Target, DUF5666 domain-containing protein from Bacteria candidate phyla: MTAGVALLLGMFVTADAASVRVRCEKRADRSKISVDGNDLAAGSYTATATSGASSVTAAAKNAVGDEVEFDFDSNANDVAAGATSIPASFIQGNAVTGSIINASGQTVASSTVGCRVKN
Starting design, a 92-residue minibinder: DEDEDEDEEEEEEFLSPEFLRRAYDRLSANLKQALREGNLLGIRGFIQNIIGALASVREEEDPSERRKFAIAFILLLSIYIDATEEVAAELQ

In silico complex, binder last:
Amino acid sequence: MTAGVALLLGMFVTADAASVRVRCEKRADRSKISVDGNDLAAGSYTATATSGASSVTAAAKNAVGDEVEFDFDSNANDVAAGATSIPASFIQGNAVTGSIINASGQTVASSTVGCRVKN
Amino acid sequence: DEDEDEDEEEEEEFLSPEFLRRAYDRLSANLKQALREGNLLGIRGFIQNIIGALASVREEEDPSERRKFAIAFILLLSIYIDATEEVAAELQ
């Protein structure tokens, strides 16, 4: 019994897939999205953010440790700082799909979330 | 509307030499790794940022913001040129 449980836990730990946390906020004059990947192998990544017919792909970032963070903001004009600029109208239907994509172009994690709406 | 020179001696952090050096180093490292690994979507995203910065220079009416986009465009283009040359040399 105890040995079988240890094997199952070991298998689940060694087989864990990458995960993503998507957060989004919609205002009348702003769209803000974060797509944060976790449990990632070392290497280069990108992310996509999709809402309705709108889609955008971020510039590549290296995972630091096992994490990578991508930010998309309609008020962020600091392209040199790594944020991806999106129009204020980007978020449609108050929902966003964020995906973490590895260097081979494979989606390793994806999530669709509802956005917090503020006035 | 082209120039407002009076109180512009005080640089914002975005324009400081230290900020630009840190941004260059970080973005260059990310792009070089993407090139070495063949992260085509991430490289496309970088190129889109270059194109977006240039478009913003043409469309922005505020001279101060237009200058920020021009600096970003030059920075990103320089990174792209330098990173591609470095990685290409590694492949010889």

Every effect described below rests on how a structure prediction model rates the interface; structures and outcomes alike are computed, not measured.

## L41→W with F69→L

The parent, meaning the best design so far, is here the starting design. Its L41, on the binder's third helix, rests against I101 in a strand of the target. Its F69, on the fourth helix, has no steady contact with the target. Can you tell me whether a candidate with both L41→W and F69→L improves or worsens binding to the target?

Worsens it, and by a large margin, in the prediction; the parent stays. Neither new side chain is placed with confidence, so there are no new contacts to read. Tryptophan is much bulkier than leucine and may crowd the space by I101, but the two replacements arrive together and neither can be blamed alone.

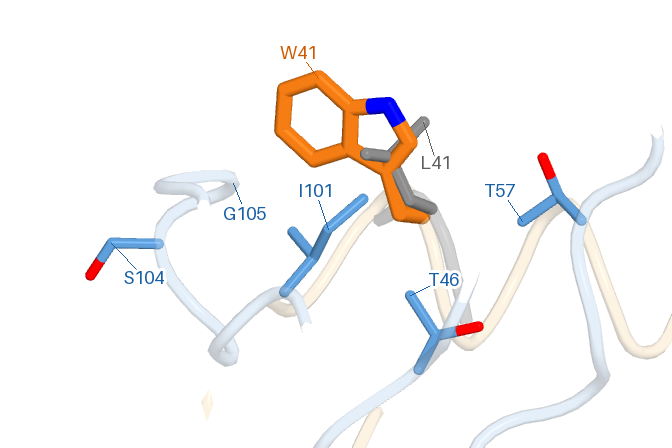
L41→W laid onto the parent's pose, with the old side chain gray, the new one orange and target residues T46, T57, I101, S104 and G105 blue. Only one of the repeated predictions is pictured each time, with dashes for its possible hydrogen bonds; only those that persist from model to model count as bonds in the text.

## F14→Y with F46→I

F14, on the binder's first helix, sits against the target's A80, a helix residue. F46, on the third helix, covers A59 in a target loop. Explain how changing both, F14→Y and F46→I, affects binding to the target.

It is predicted to erode binding severely, so the parent is kept. Y14 holds no steady contact, while I46 still rests on A59. Binder residues N49, K68 and F69 pick up target residues T84, N77 and V79, but R26 loses its hydrogen bond to the backbone of A81. Isoleucine lacks the broad aromatic face of phenylalanine, which may cost something at A59, though the pairing leaves the cause open.

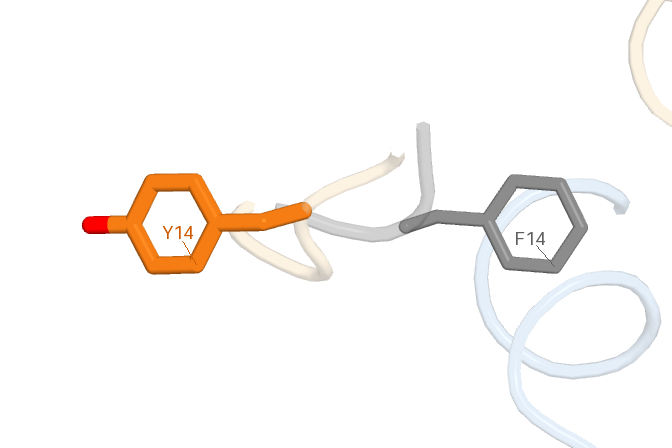
F14→Y, with the old binder laid onto the new pose; no target residue is close enough to be drawn.

## A34→I

A34 is a small residue on the binder's second helix, only grazing S44 and A60 in two target loops. Does A34→I improve complementarity at the interface with the target?

No, predicted binding worsens greatly, and the parent is unchanged. The model cannot settle on a trustworthy placement for I34, so its contacts say nothing. The likeliest reason is size: isoleucine brings considerably more bulk than alanine to a close-fitting spot.

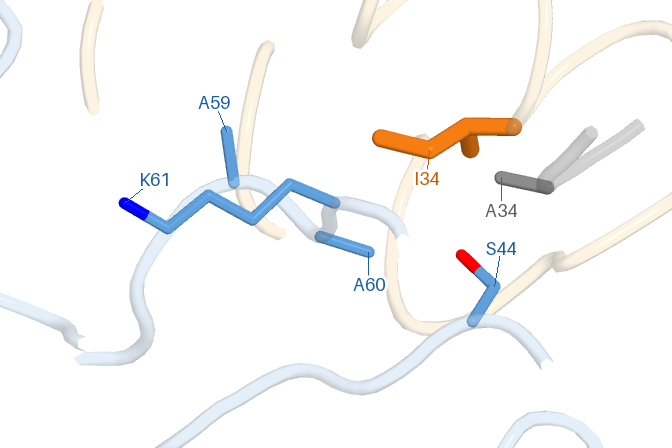
A34→I beside target residues S44, A59, A60 and K61.

## A34→E

The same alanine, lightly touching the target's S44 and A60, can also be given a long, charged side chain. What is A34→E likely to do to binding?

Likely diminish it, again by a large margin in the model; the parent stands. E34 has no reliable placement either. An oily and an acidic side chain fare alike here, and what they share is being larger than alanine, so limited room is a reasonable inference.

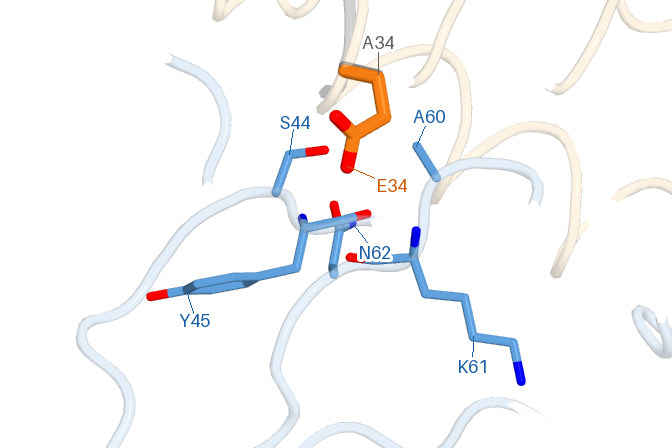
A34→E laid onto the parent's pose, near target residues S44, Y45, A60, K61 and N62.

## L27→Q

L27, on the binder's second helix, makes only slight contact with the target's A80, at a helix, and G82, in the loop that follows. Does L27→Q bring about stronger binding than that of the parent?

Yes, stronger binding is predicted, and this candidate becomes the new parent. Q27's side chain forms a hydrogen bond to the backbone of A80 and lies against G82, although R26 gives up its bond to the backbone of A81. Glutamine can hydrogen-bond where leucine cannot, which probably suits exposed backbone here.

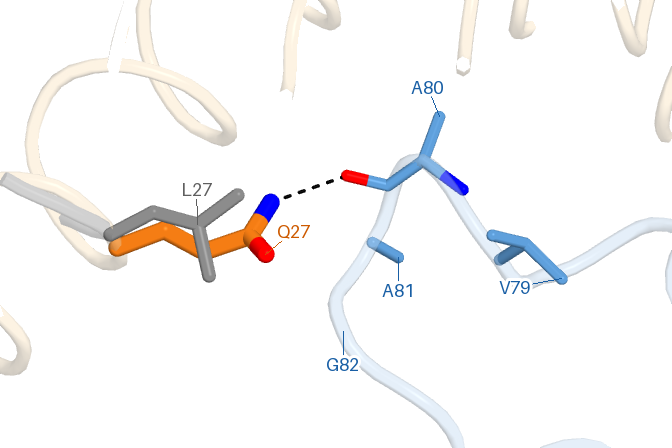
L27→Q beside target residues V79, A80, A81 and G82.

## E37→Y

With Q27 now in the parent, attention moves to E37 on the same helix. It touches the target's loop residues G43 and S44, and its side chain hydrogen-bonds to the backbone of S44. Can you tell me whether E37→Y improves or worsens binding to the target?

Neither; it looks neutral in the prediction, and the parent is retained. Y37 keeps no steady contact with the target. The lost hydrogen bond would suggest a penalty, yet none appears, and the contacts do not explain why.

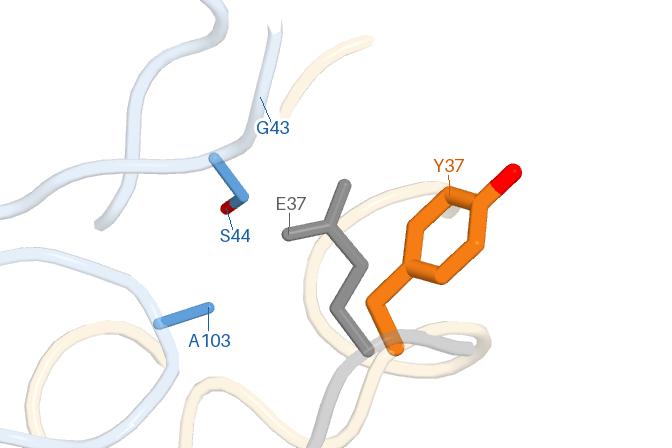
E37→Y beside target residues G43, S44 and A103.

## N39→Q

N39 lies in the loop between the binder's second and third helices. Its side chain hydrogen-bonds to the target's S44 and to the backbone of Y45, and it also rests on S44 and A103. Explain how N39→Q changes binding to the target.

It erodes binding, according to the model, and the parent remains. Q39 still lies against S44 and A103, but both hydrogen bonds are gone. Glutamine carries the same amide group on a longer side chain, so its reach is probably wrong for this spot.

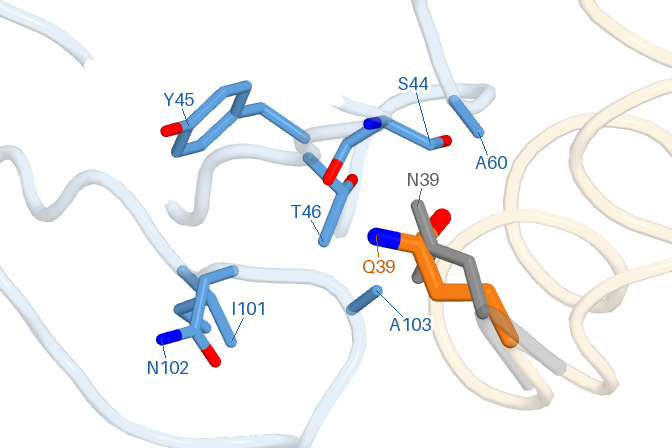
N39→Q beside target residues S44, Y45, T46, A60, I101, N102 and A103.

## G42→S

G42 opens the binder's third helix, where its backbone pairs with the backbone of the target's A60 through a hydrogen bond. Does G42→S improve complementarity at the interface with the target?

No, predicted binding worsens greatly, and the parent is kept. The whole pose shifts. S42 merely brushes N62, the bond with A60 disappears, and binder residues N30 and Q33 lose contacts around K61 and N62. New contacts at N77 and A81 do not make up for this. Even serine's small side chain may be too much where backbones meet closely.

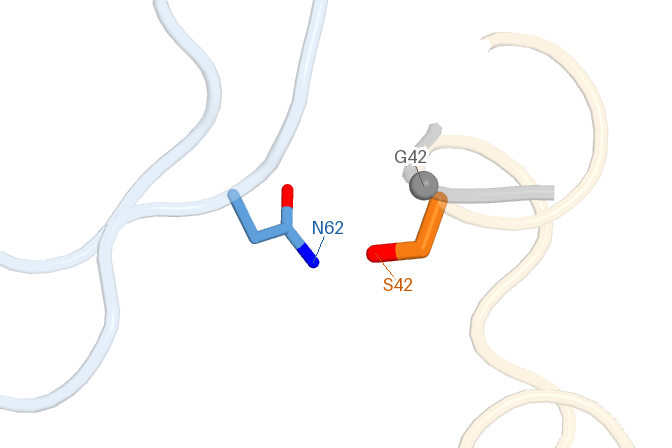
G42→S, with the old binder laid onto the new pose, near target residue N62.

## Q33→Y with N49→Y

Q33, on the binder's second helix, lies against the target's N62. N49, on the third helix, lightly touches a stretch of target loop, A59 and G82 to S85. What is the pair Q33→Y and N49→Y likely to do to binding?

Likely diminish it, in the prediction, so the parent stays. Yet both tyrosines find plenty to touch: Y33 reaches G43, S44 and N62, and Y49 rests on G82, A83 and T84 while hydrogen-bonding to nearby backbone. Elsewhere, Q27 loses its bond to the backbone of A80, and L75 leaves A80. Two bulky rings may pull neighbors out of place, but the contacts do not settle it, or say which tyrosine matters more.

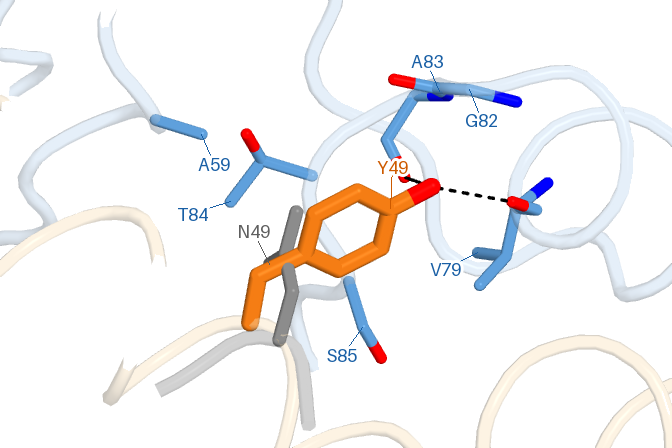
N49→Y beside target residues A59, V79, G82, A83, T84 and S85.

## N30→L with E37→H

N30, on the binder's second helix, lies on the target's K61 and hydrogen-bonds to both the side chain and the backbone of N62. E37 still holds the backbone of S44. Does a candidate with N30→L and E37→H bring about stronger binding than that of the parent?

No, binding is predicted to weaken greatly, and the parent is unchanged. Neither L30 nor H37 has a dependable placement. Leucine cannot form the hydrogen bonds asparagine makes with N62, a plausible cost, but histidine's share is unknown.

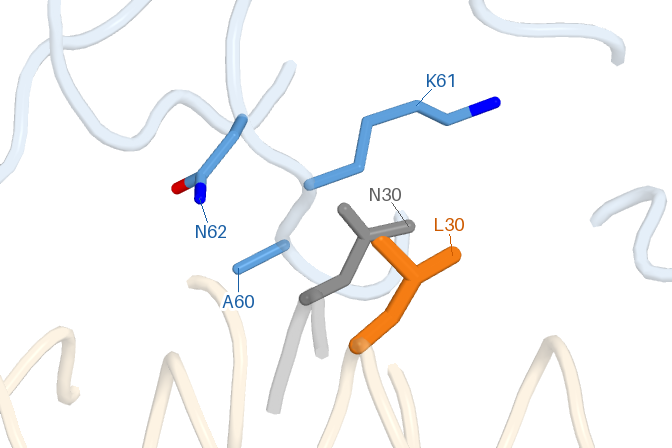
N30→L beside target residues A60, K61 and N62.

## G45→I

G45, on the binder's third helix, passes close to T57, A58 and A59 of the target with barely any contact. Can you tell me whether G45→I improves or worsens binding to the target?

Worsens it, by a large margin in the model; the parent holds. I45 cannot be placed with confidence. Glycine has no side chain beyond hydrogen, so a branched one probably needs space that this close approach lacks.

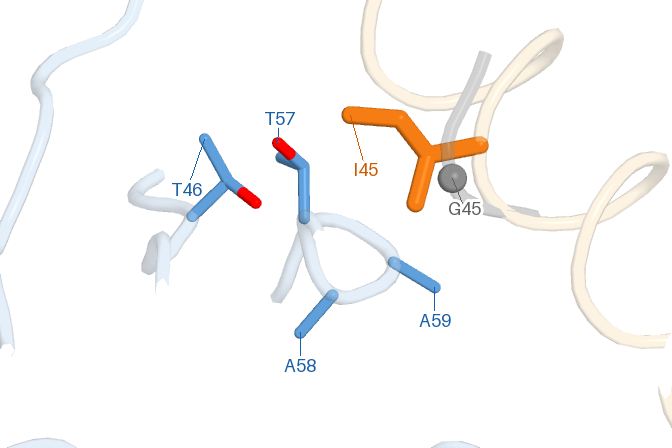
G45→I beside target residues T46, T57, A58 and A59.

## E37→R with N39→T

Here two neighbors of the target's S44 change at once: E37, bonded to its backbone, and N39, bonded to its side chain and to the backbone of Y45. Explain how E37→R and N39→T together change binding to the target.

They are predicted to erode binding badly, and the parent stays. R37 only skims G43 and S44. T39 keeps its bond to S44 but loses the one to Y45, and gains contacts from R26 and N49 elsewhere do not compensate. Threonine lacks asparagine's amide, a possible reason, though arginine may contribute as well.

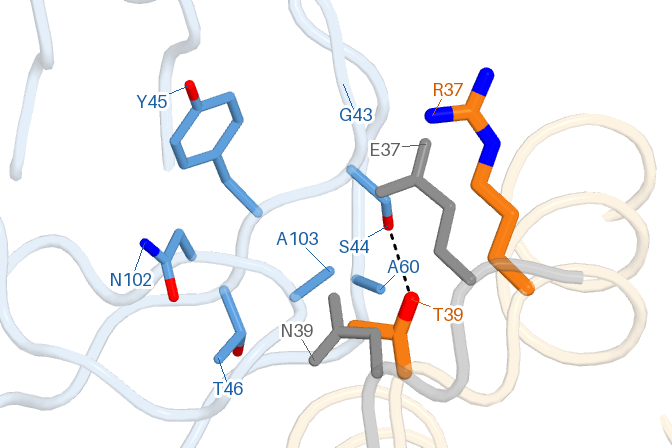
N39→T and E37→R beside target residues G43, S44, Y45, T46, A60, N102 and A103.

## E10→R with G45→V

E10, on the binder's first helix, sits near the target's D78, another negative charge. G45 again skirts T57 to A59. Does combining E10→R with G45→V improve complementarity at the interface with the target?

No, predicted binding worsens greatly, so the parent is kept. R10 does form a salt bridge with D78, and V45 presses on T57, A58 and A59. Meanwhile L41 leaves I101 for T46, and N39 loses its bond to the backbone of Y45. Added bulk at position 45 may disturb these neighbors, but this pair alone cannot prove it.

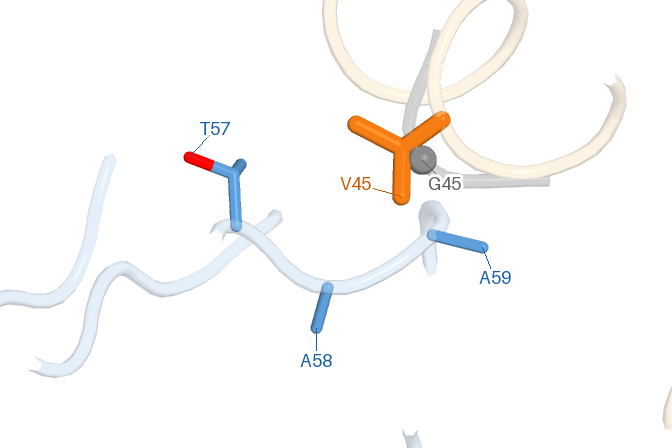
G45→V beside target residues T57, A58 and A59.

## E10→D with F14→Y

E10 still faces the target's D78, and F14 now rests on N77 and A80. What are E10→D and F14→Y, made together, likely to do to binding?

Likely nothing, in the prediction; the parent remains. D10 has no steady contact and Y14 only brushes D78, while F69 gains V79. Both replacements are conservative, keeping the negative charge and the aromatic ring, which may be why little changes.

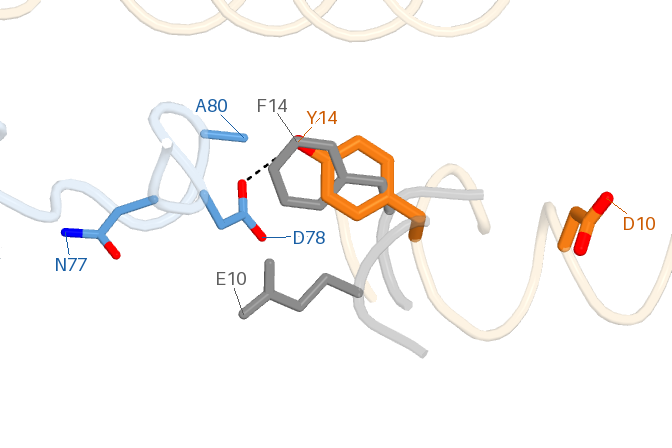
F14→Y and E10→D beside target residues N77, D78 and A80.

## G45→V

This candidate leaves E10 alone and changes only the glycine near T57, A58 and A59. Does G45→V bring about stronger binding than that of the parent?

No, binding is predicted to weaken greatly, and the parent stands. V45 touches all three target residues, and L41 adds contacts with T46 and T57, but N39 again loses the backbone of Y45. Valine alone is enough for a large loss, so its bulk probably costs more than its contacts return.

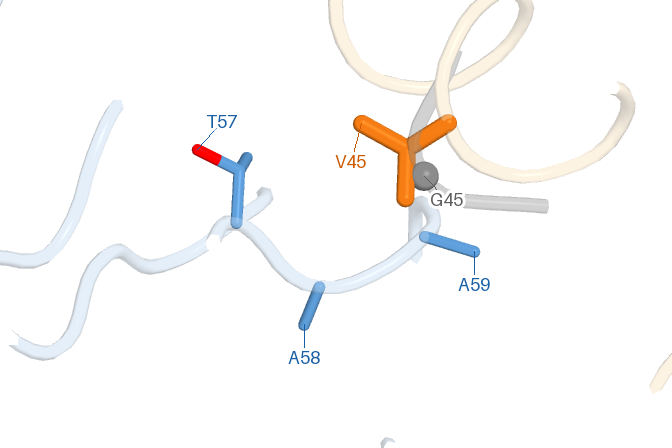
G45→V, made alone, beside target residues T57, A58 and A59.

## A72→S

A72, on the binder's fourth helix, rests on the target's A80. Can you tell me whether A72→S improves or worsens binding to the target?

Neither; the model has it as neutral, and the parent is retained. S72 lightly touches V79 and A80. Q27 loses its bond to the backbone of A80, while R26 and N49 gain bonds to the backbone of A81 and S85. Serine is only slightly larger than alanine, which may explain the small effect.

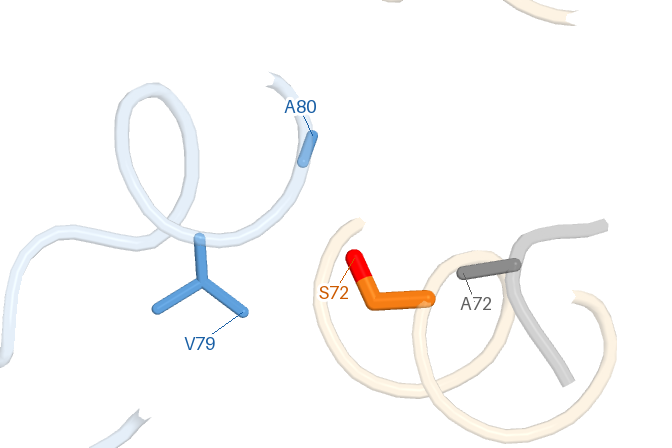
A72→S beside target residues V79 and A80.

## G52→A with F69→W

G52, on the binder's third helix, has no steady target contact. F69, on the fourth, rests on A76 of the target. Explain how G52→A and F69→W together change binding to the target.

They are predicted to boost binding, and both are carried forward. W69 spreads over S74, N75, A76 and V79, A52 just reaches S85, and N49 gains T84 and a bond to the backbone of S85. Tryptophan's larger aromatic surface is a likely contributor, but the share owed to G52→A is unknown.

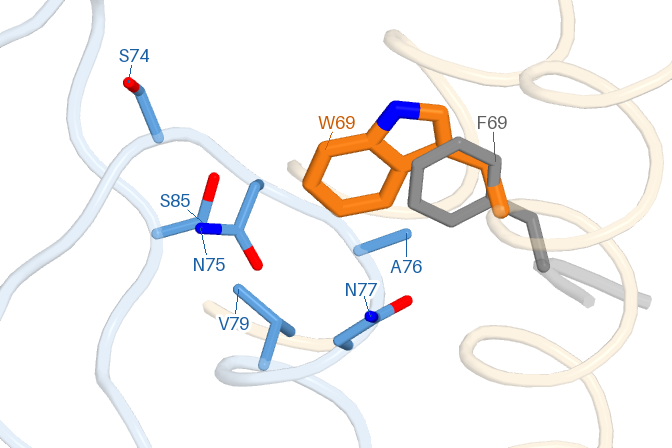
F69→W beside target residues S74, N75, A76, N77, V79 and S85.

## Which design comes out best?

The last candidate does, predicted to bind better than the starting design and carrying L27→Q, G52→A and F69→W: DEDEDEDEEEEEEFLSPEFLRRAYDRQSANLKQALREGNLLGIRGFIQNIIAALASVREEEDPSERRKWAIAFILLLSIYIDATEEVAAELQ

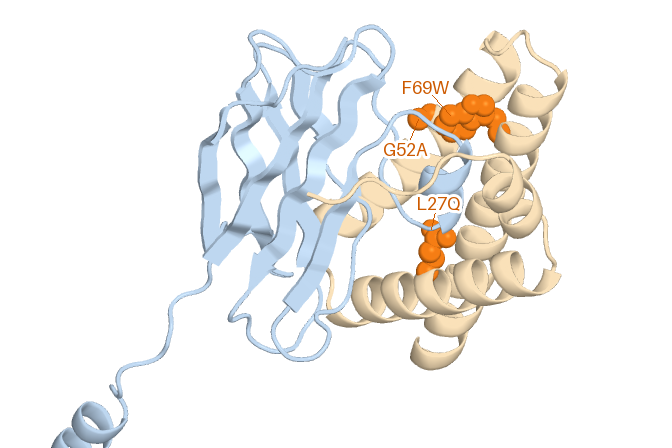
The whole final complex, target pale blue and binder pale orange, with the side chains that differ from the start as orange spheres.

## What does this target want from a binder?

Above all, the predictions favor a close fit along the target's loops. Binder positions 34, 42 and 45 are best left as alanine, glycine and glycine: every larger side chain tried there brings a large predicted loss, even when it gains contacts.

Beside those small residues, the predictions favor well-sized polar groups. N39 suits S44 and the backbone of Y45; glutamine is worse alone, and threonine fares badly alongside E37→R. N30 appears valuable at K61 and N62, though it was only tested together with E37→H. Q27 is the clearest gain, replacing leucine with a side chain that can bond to the backbone of A80.

Around the target's helix and the loop before it, broad aromatic surface looks useful. W69 covers S74 to A76 and V79, with the caveat that it came with G52→A. F14 seems to tolerate tyrosine, which makes F46→I the likelier culprit in their shared failure, although the parents differed.

Some positions are forgiving: E37 accepts tyrosine and A72 accepts serine with little predicted change. What to avoid is bulk where the chains run close, lost hydrogen bonds at N39, and counting on a new contact or salt bridge to rescue a poor fit, as R10 did not when paired with V45.